The binder covers a largely nonpolar surface on a DUF3710 domain-containing protein from Streptomycetaceae, made up of strands, the end of a helix and a long, arginine-rich stretch of loop.

Target sequence: MEVRLEVADNQAVAATFVQDGSQIQLQAFASTVANLWDDVRREIKEGLLRWASREAVEEIGSLGPELIVPRAGDGEALSFVGSDGPGWFLRGVFSGLAVTPGPARDKFENVFRSTIVVRGDRVLPERAPLVLRLPLDAQIRRR

Starting design, a 65-residue minibinder: MKSYEILDKEIIKEGDRIKVKVRVKIDDKIYYASSEMTIKPGETAIVFIYDEEGNLVAVIFIAIK

Computed backbone of the complex, before any changes:
């Protein structure tokens, strides 16, 4: 399993875990509300319909509420999950074989479940993405 | 999400690198990790925790003061 950082505006704001053509992208945000995933899930669903003409289906999965986006045209299937914690919100986006139940999904669900977010004392704006850094040897580790 | 407790966090500057050492209790077992990275104040370190067999136990997003 490989890990890489995703850069936006010169800042690494997401980590993508990749194996066998499947992925989970993790992004963490500052949050002082306990139910940010409920709001974010609604916003994603509404935005997909309004701006991309893509319908999404809400389901209750093993990670809680999940937003499933079926393949449409050139748009690949996606699945969104989220978790609220003290001072943080974690979002996961599955793609490839990991969107549907199976061994790939189980492996990437374990990555999401095994993610621990420890906020420090620094105050950040609500919903600000946490800027991430990888260990220097992360891309060459075998697992 | 897993039950955890951060037992110790140590940040050691070595030139233009930072070594992040973490001792963490996860589901009643204690784990250690030491990771080197380039990181700025306000950024978040990713630290990977593996068991003795090399299985991924946790991915820790931890603030560097």
């Amino acid at each position: 399993m490989e890990v890489r950082l995703e850069v936006a505006d010169n800042q690494a704001v997401a980590a993508t875990f990749v194996q066998d053509g499947s992925q989970i992208q993790l992004q963490a945000f500052a949050s002082t509300v306990a139910n940010l995933w409920d709001d974010v899930r609604r916003e994603i669903k509404e935005g997909l319909l309004r701006w991309a003409s893509r319908e999404a289906v809400e389901e209750i999965g093993s990670l809680g509420p999940e937003l499933i986006v079926p393949r449409a045209g050139d748009g690949e299937a996606l699945s969104f999950v989220g978790s609220d914690g003290p001072g943080w919100f974690l979002r996961g986006v599955f793609s490839g074989l990991a969107v549907t139940p199976g061994p790939a999904r189980d492996k990437f669900e374990n990555v999401f479940r095994s993610t621990i977010v420890v906020r420090g004392d620094r105050v950040l704006p609500e919903r600000a993405p946490l800027v991430l850094r990888l260990p220097l040897d992360a891309q060459i580790r075998r697992r | 999400m897993k039950s955890y407790e951060i037992l110790d966090k140590e940040i050691i500057k070595e030139g233009d690198r930072i070594k992040v050492k973490v001792r963490v209790k996860i589901d009643d077992k204690i784990y250690y990790a030491s990771s080197e990275m380039t990181i700025k104040p306000g950024e978040t370190a990713i630290v990977f925790i593996y068991d003795e067999e090399g299985n991924l136990v946790a991915v820790i997003f931890i603030a560097i003061k």

The binder's fifth strand pairs with the target backbone from Ser114 to Val118, while its third and fourth strands run along the target loop from Val131 to Leu136. Every structure and binding outcome here is a prediction, with no measured affinity behind it.

Each round makes substitutions in the template, the best design so far. They are carried forward only when the variant improves on it.

## Round 1

With I26L, I46S and G54A, the design is expected to be a much weaker binder. In the template, binder Ile26 rests on target Ile116, and binder Ile46 lies against target Leu132 and Leu134. The variant has no reliable pose. A small polar serine plausibly suits those leucines poorly, though its effect cannot be separated from the others.

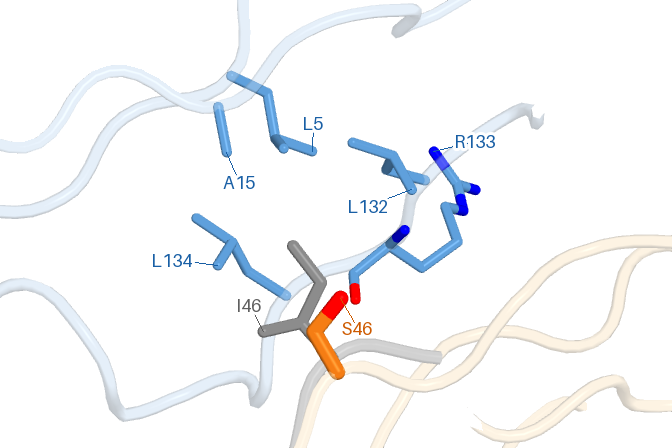
I46S laid onto the template's pose near target Leu132, Arg133 and Leu134, with the old side chain gray, the new one orange and target residues blue. The close-ups each come from a single predicted structure, whose polar contacts are dashed; a bond that most other predictions lack is treated as absent in the text.

## Round 2

Y4E, G42L and I62H also give what is expected to be a much weaker binder. The template's Tyr4 and Ile62 cover target Ile116 and Val118, respectively, while its Gly42 only grazes the target. No dependable pose emerges, perhaps because charged or polar groups now face those greasy side chains.

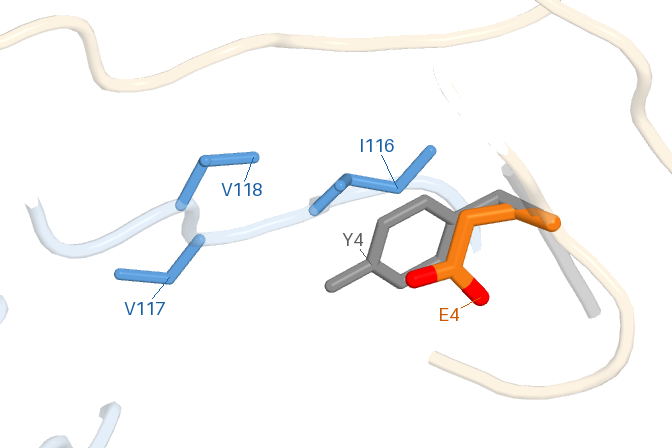
Y4E laid onto the template's pose beside target Ile116, Val117 and Val118.

## Round 3

Combining F48P, A58V and F61L yields a much weaker predicted binder. Binder Phe48 spanned target Val3, Phe17, Leu134 and Pro135, whereas proline just brushes Leu134 and lacks the backbone NH that a strand normally uses. Binder Leu61 keeps target Thr115 and Val117 but gives up Leu26, Ala28 and Leu132. Added packing from binder Val58 on target Ser114 and Ile116 apparently cannot compensate.

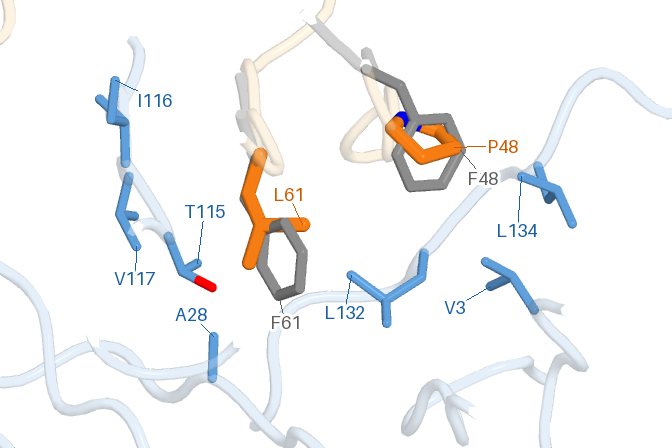
F61L and F48P among target Val3, Thr115, Val117, Leu132 and Leu134.

## Round 4

The variant with E43A, T44D and F48Y is expected to bind much more weakly. Binder Ala43 cannot form the glutamate's salt bridge to target Arg133. On the same binder strand, Asp44 keeps its backbone bonds but leaves target Leu132, and Tyr48 holds target Val3 and Phe17 without Leu134 or Pro135. Looser contact along the target loop may explain the decline.

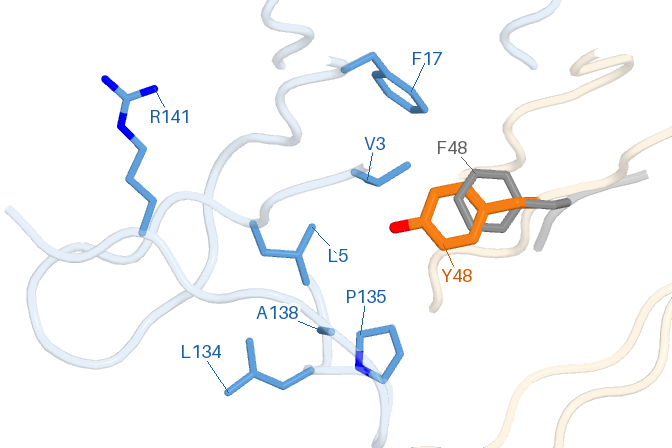
F48Y with target Val3, Phe17, Leu134 and Pro135.

## Round 5

S34T, Y50N and A63Q leave predicted binding about unchanged. Binder position 34 makes no lasting contact either way, and position 50 loses only a glancing touch on target Arg141. Binder Gln63 adds a hydrogen bond to the backbone of target Gly120, while binder Ile26 slips off target Ile116. The starting design remains the template.

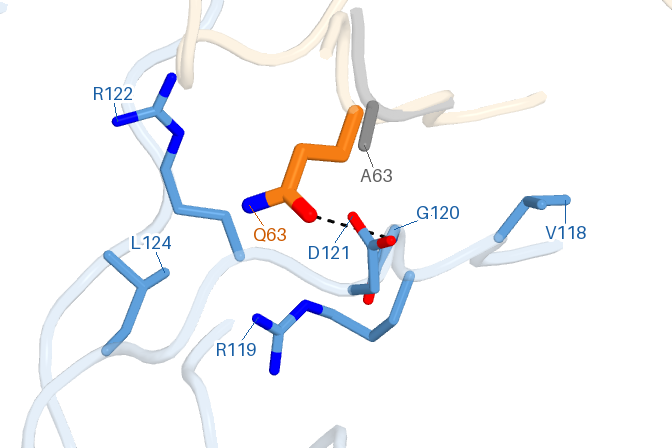
A63Q beside the target segment from Val118 to Arg122.

## Round 6

After I6S, A45Q and F48K, a much weaker binder is expected. No credible pose is found. Binder Ile6 had covered target Val118, and Ala45 had only skimmed target Arg133. Serine offers less nonpolar surface, and lysine would bring a charge to the hydrophobic patch under binder Phe48, so either could contribute.

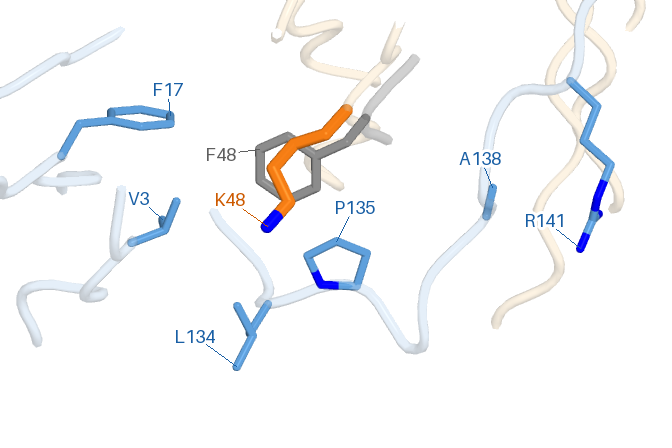
F48K with target Val3, Phe17, Leu134 and Pro135.

## Round 7

R17K, F48V and K65W give a design expected to bind about as well as the template, which stays in place. Binder Lys17 meets target Leu136 as arginine did, and Trp65 makes only light contacts. Binder Val48 retains just Phe17 of its target patch. New backbone hydrogen bonds from binder Ile39 and Lys40 to target Arg133 may offset that loss, so the ring at 48 appears dispensable in this setting.

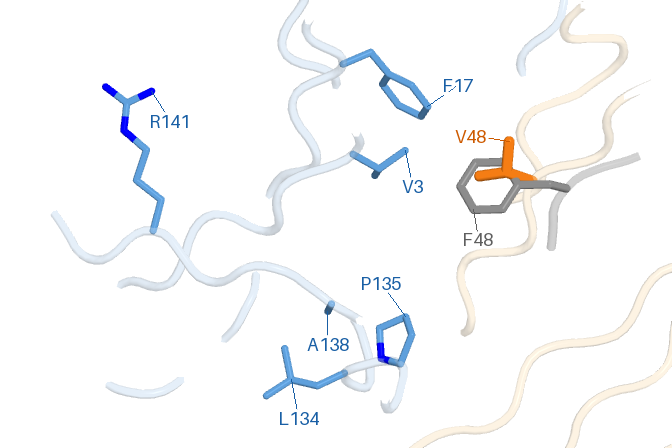
F48V with target Val3, Phe17, Leu134 and Pro135.

## Round 8

With T38I, I39A and A63Q, the design is expected to be a stronger binder. Binder Ile38 trades a backbone hydrogen bond to target Arg133 for contact with Leu136, while binder Ala39 stays against Arg133 and Met37 joins it. Binder Gln63 now hydrogen-bonds to the backbone of target Gly120, Asp121 and Arg122, a natural job for an amide beside an exposed loop.

A63Q brought no net gain in round 5, so its companions probably matter. All three substitutions enter the new template.

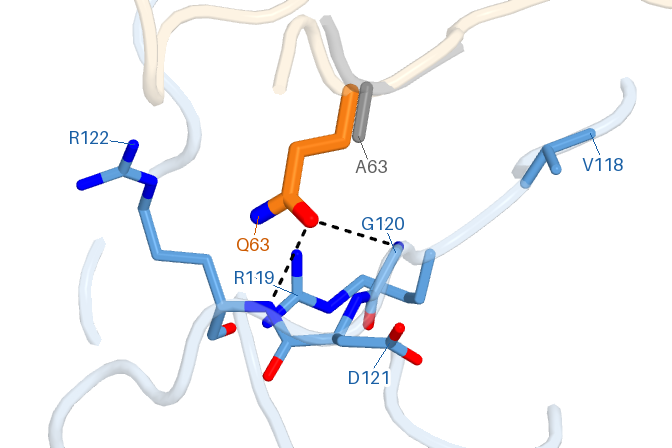
A63Q beside target Val118, Gly120, Asp121 and Arg122.

## Round 9

I46D, F48V and V59I make for a much weaker predicted binder. Binder Asp46 loses target Leu132 and places a charge against Leu134. Binder Val48 now has no lasting contact, while Ile59 keeps valine's contacts with target Phe17 and the paired strand. Since F48V was tolerated in round 7, the aspartate, or the combined loss at 46 and 48, is a likelier cause.

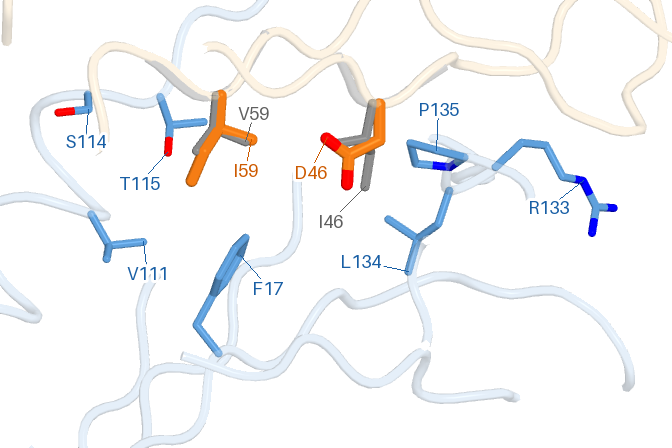
V59I and I46D near target Phe17, Thr115, Arg133 and Leu134.

## Round 10

For T44Q, A58T and Q63M, the expectation is a much weaker binder. Binder Gln44 extends to target Leu130, and Thr58 settles on target Ile116. Binder Met63 still lies against target Gly120 and Arg122 but cannot replace the amide's hydrogen bonds. The binder's N-terminus also loses contacts with target Ser83, Phe112 and Arg113. These losses seem to outweigh the extra packing.

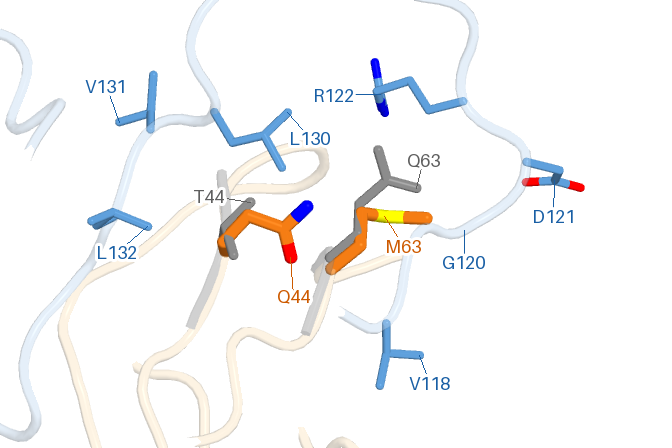
Q63M and T44Q with target Gly120, Arg122, Leu130 and Leu132.

## Round 11

The design carrying M1L, P41A and E43R is expected to be a much weaker binder. Binder Leu1 exchanges target Ser83 and Phe112 for Trp88, and position 41 remains peripheral. Binder Arg43 gives up the salt bridge to target Arg133 and sits near target Arg122, where like charges probably repel.

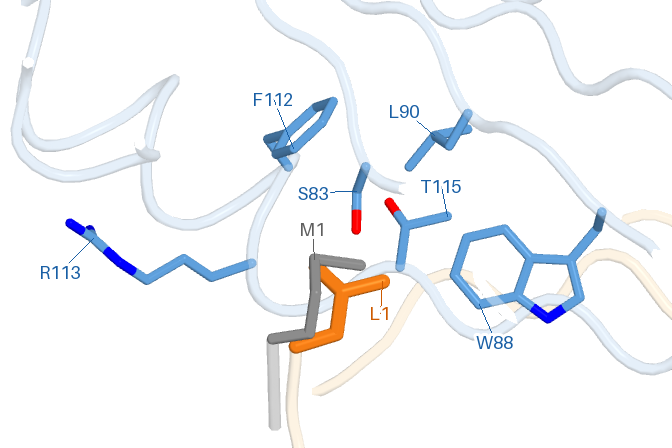
M1L with target Ser83, Trp88, Phe112 and Arg113.

## Round 12

P41M, L56I and A58I produce a weaker predicted binder. All three binder positions touch the target only lightly before and after, so their own contacts explain little. Elsewhere, binder Lys2 loses its hydrogen bonds to target Arg113 and Ser114, and binder Ile60 leaves target Ile116, suggesting a small shift along the paired strand.

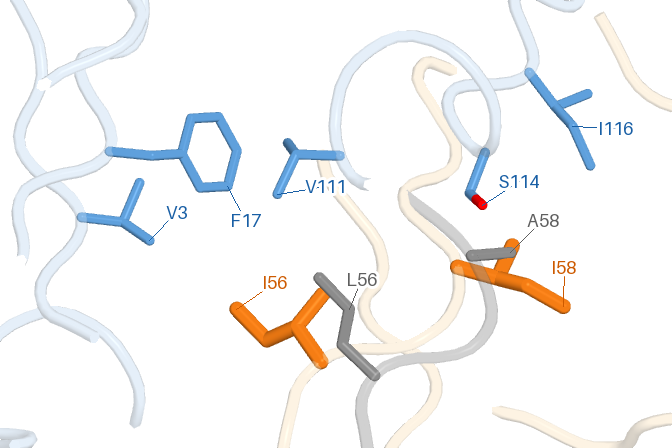
L56I and A58I near target Val3, Phe17, Ser114 and Ile116.

## Round 13

A weaker binder is expected from S35E, P41D and A45D. Binder Asp45 gains a salt bridge to target Arg133, which Asp41 only grazes. However, Glu35 loses serine's contact with target Pro135, and binder Ala39 and Glu43 no longer lie against Arg133. Extra acids may simply displace that arginine's existing partners.

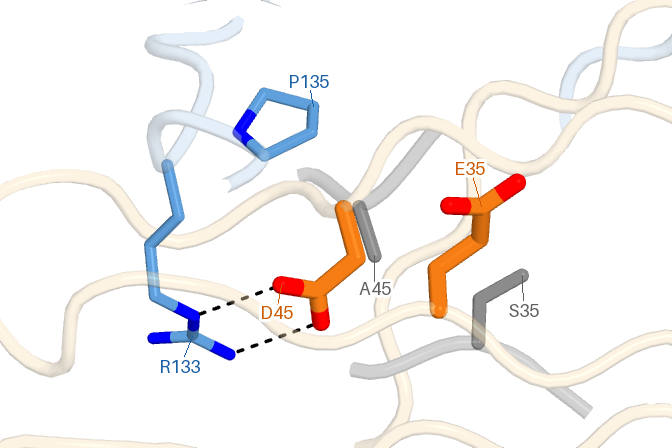
S35E and A45D with target Arg133 and Pro135.

## Round 14

With E43Y, Y50K and F61H, predicted binding is much weaker. The variant cannot be placed with confidence. The substitutions remove the acid paired with target Arg133, put lysine where tyrosine lay against target Arg141, and introduce a polar ring where binder Phe61 met target Leu26, Val117 and Leu132. Each is a plausible liability.

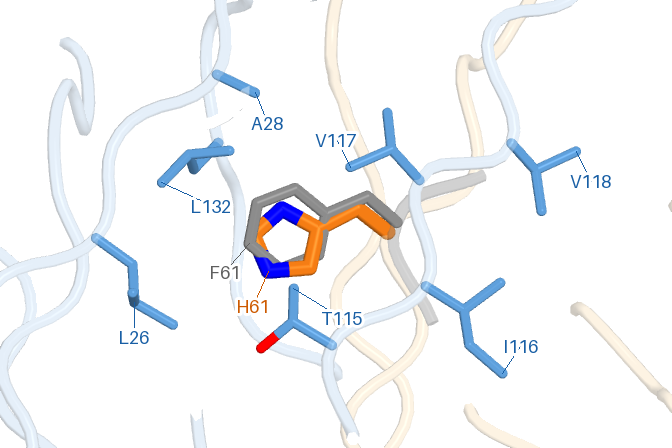
F61H among target Leu26, Ala28, Thr115, Val117 and Leu132.

## Round 15

R17E, I46A and F61M give what is expected to be a weaker binder. Binder position 17 stays at the fringe of target Leu136, and Met61 keeps all of phenylalanine's partners except target Ala28. Binder Ala46 preserves the backbone bond to target Arg133 but reaches neither Leu132 nor Leu134. That missing bulk is a likely cost, along with lost contacts at the binder's N-terminus.

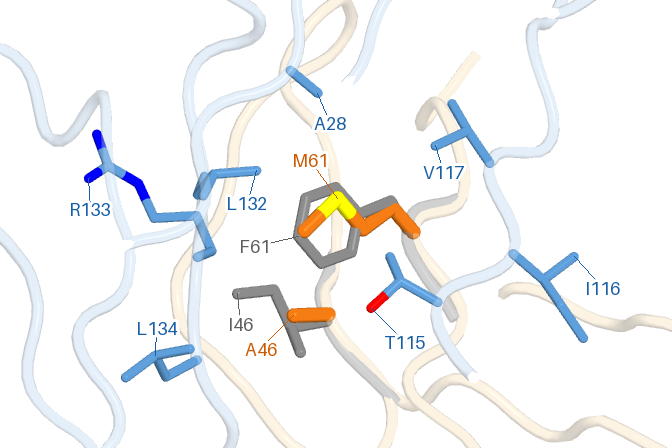
F61M and I46A with target Thr115, Val117, Leu132 and Leu134.

## Round 16

Introducing M1K, E43W and F48G leads to a much weaker predicted binder. Binder Lys1 lets go of target Ser83, Phe112 and Arg113, and Gly48 leaves the patch around target Phe17 bare. Binder Trp43 still contacts target Val131 and Arg133, but without a salt bridge. With several regions affected, no single cause stands out.

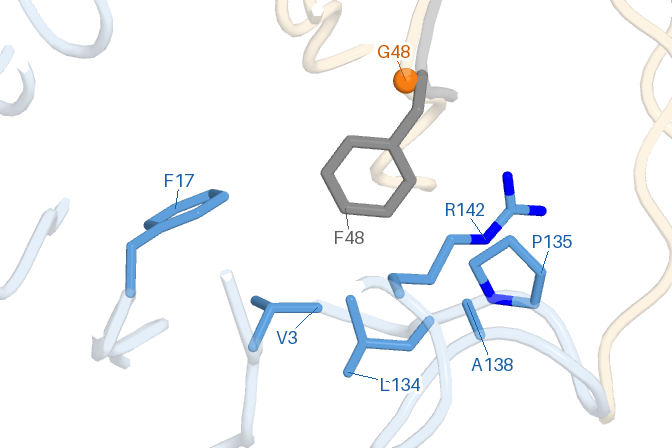
F48G with target Val3, Phe17, Leu134 and Pro135.

## Round 17

The variant with D27E, F61L and K65P is expected to be a stronger binder. Binder position 27 stays clear of the target, and position 65 only skims target Arg122. Binder Leu61 keeps its backbone bonds and its contacts with target Thr115 and Val117, but no longer reaches Leu26, Ala28 or Leu132. Binder Ile46 shifts from target Leu134 to Arg133.

The contacts do not explain the gain. They do suggest that leucine suffices at 61, and that round 3 suffered mainly from its other substitutions. All three changes pass into the template.

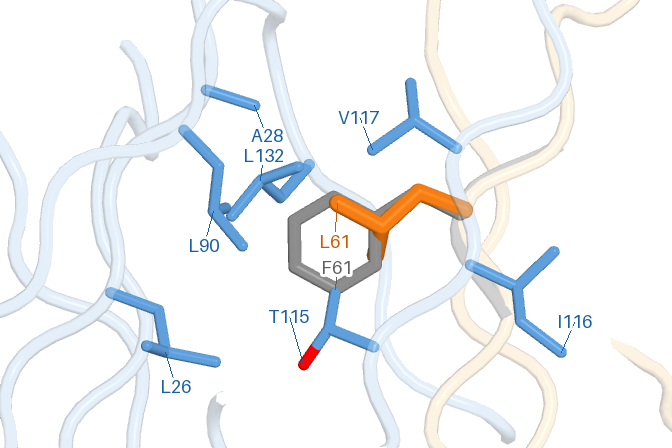
F61L among target Leu26, Ala28, Thr115, Val117 and Leu132.

## Round 18

G42W, V57Y and A58L are expected to make a weaker binder. Binder Trp42 gains contact with target Arg122, Leu58 presses on target Ser114 and Ile116, and Tyr57 keeps valine's backbone bond to Ser114. Meanwhile, binder Met1 loses target Phe112 and Lys2 loses target Arg113. The added bulk may nudge the binder's N-terminus out of place.

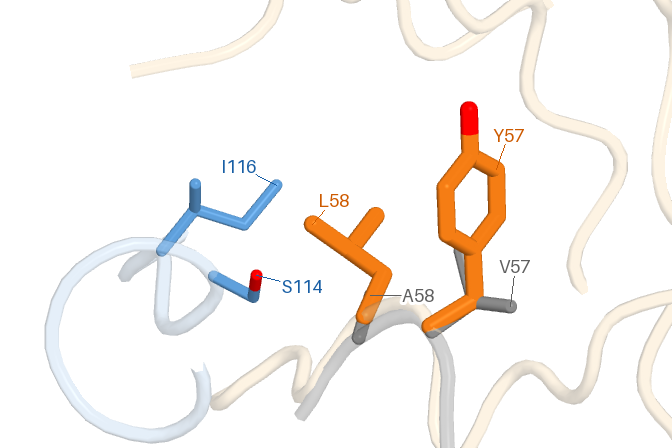
A58L and V57Y beside target Ser114 and Ile116.

## Round 19

With K2Q, E36M and V59L, the prediction is a much weaker binder. In the template, all three binder positions make backbone hydrogen bonds to the target: Lys2 to Arg113, Glu36 to Leu136, and Val59 to Ser114 and Ile116. The variant has no trustworthy pose. Leucine may fit less well than valine against target Phe17, but the cause is unresolved.

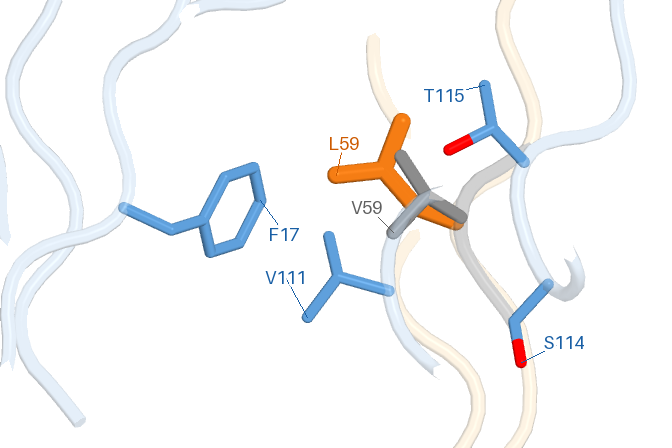
V59L with target Phe17, Val111, Ser114 and Thr115.

## What the predictions favor

The best design is the template from round 17, which carries D27E, T38I, I39A, F61L, A63Q and K65P. It has a confidently modelled interface and is expected to be a much stronger binder than the starting design.

Final sequence: MKSYEILDKEIIKEGDRIKVKVRVKIEDKIYYASSEMIAKPGETAIVFIYDEEGNLVAVILIQIP

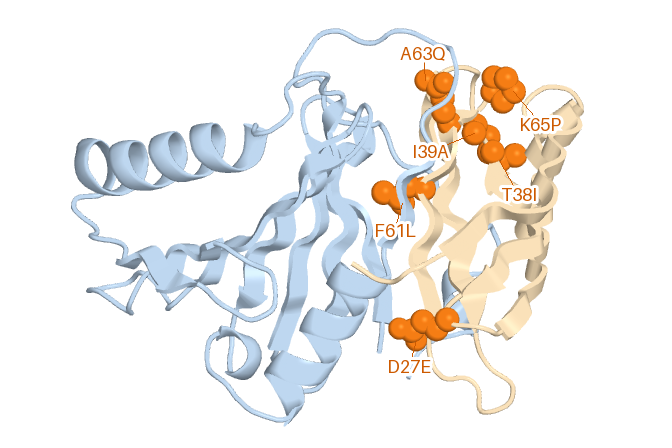
The final complex, with the target pale blue, the binder pale orange and side chains that differ from the start shown as orange spheres.

Substitutions always came in groups, so preferences at single positions are inferences. The predictions favor backbone pairing on two fronts: binder positions 57, 59, 61 and 63 along target Ser114 to Val118, and positions 36, 44 and 46 along target Val131 to Leu136.

Nonpolar side chains support this pairing. Binder Ile46 covers target Leu132, Val59 meets target Phe17, and Leu61 rests on target Thr115 and Val117. Binder Tyr4, Ile6, Ile60 and Ile62 shield target Ile116 and Val118, while Met1 lies against target Phe112. Phenylalanine at binder position 48 best covers target Val3, Phe17, Leu134 and Pro135, although valine is tolerated in one setting.

At the edges, the favored polar groups have specific partners: binder Glu43 with target Arg133, Gln63 with the backbone of target Gly120 to Arg122, and Lys2 with target Arg113 and Ser114.

The predictions argue against small or polar residues at binder position 46, charge or polar rings in the hydrophobic patches, and proline or glycine at 48. They also disfavor losing the acid at 43, crowding further acids around target Arg133, and enlarging binder Ala58 or Val59.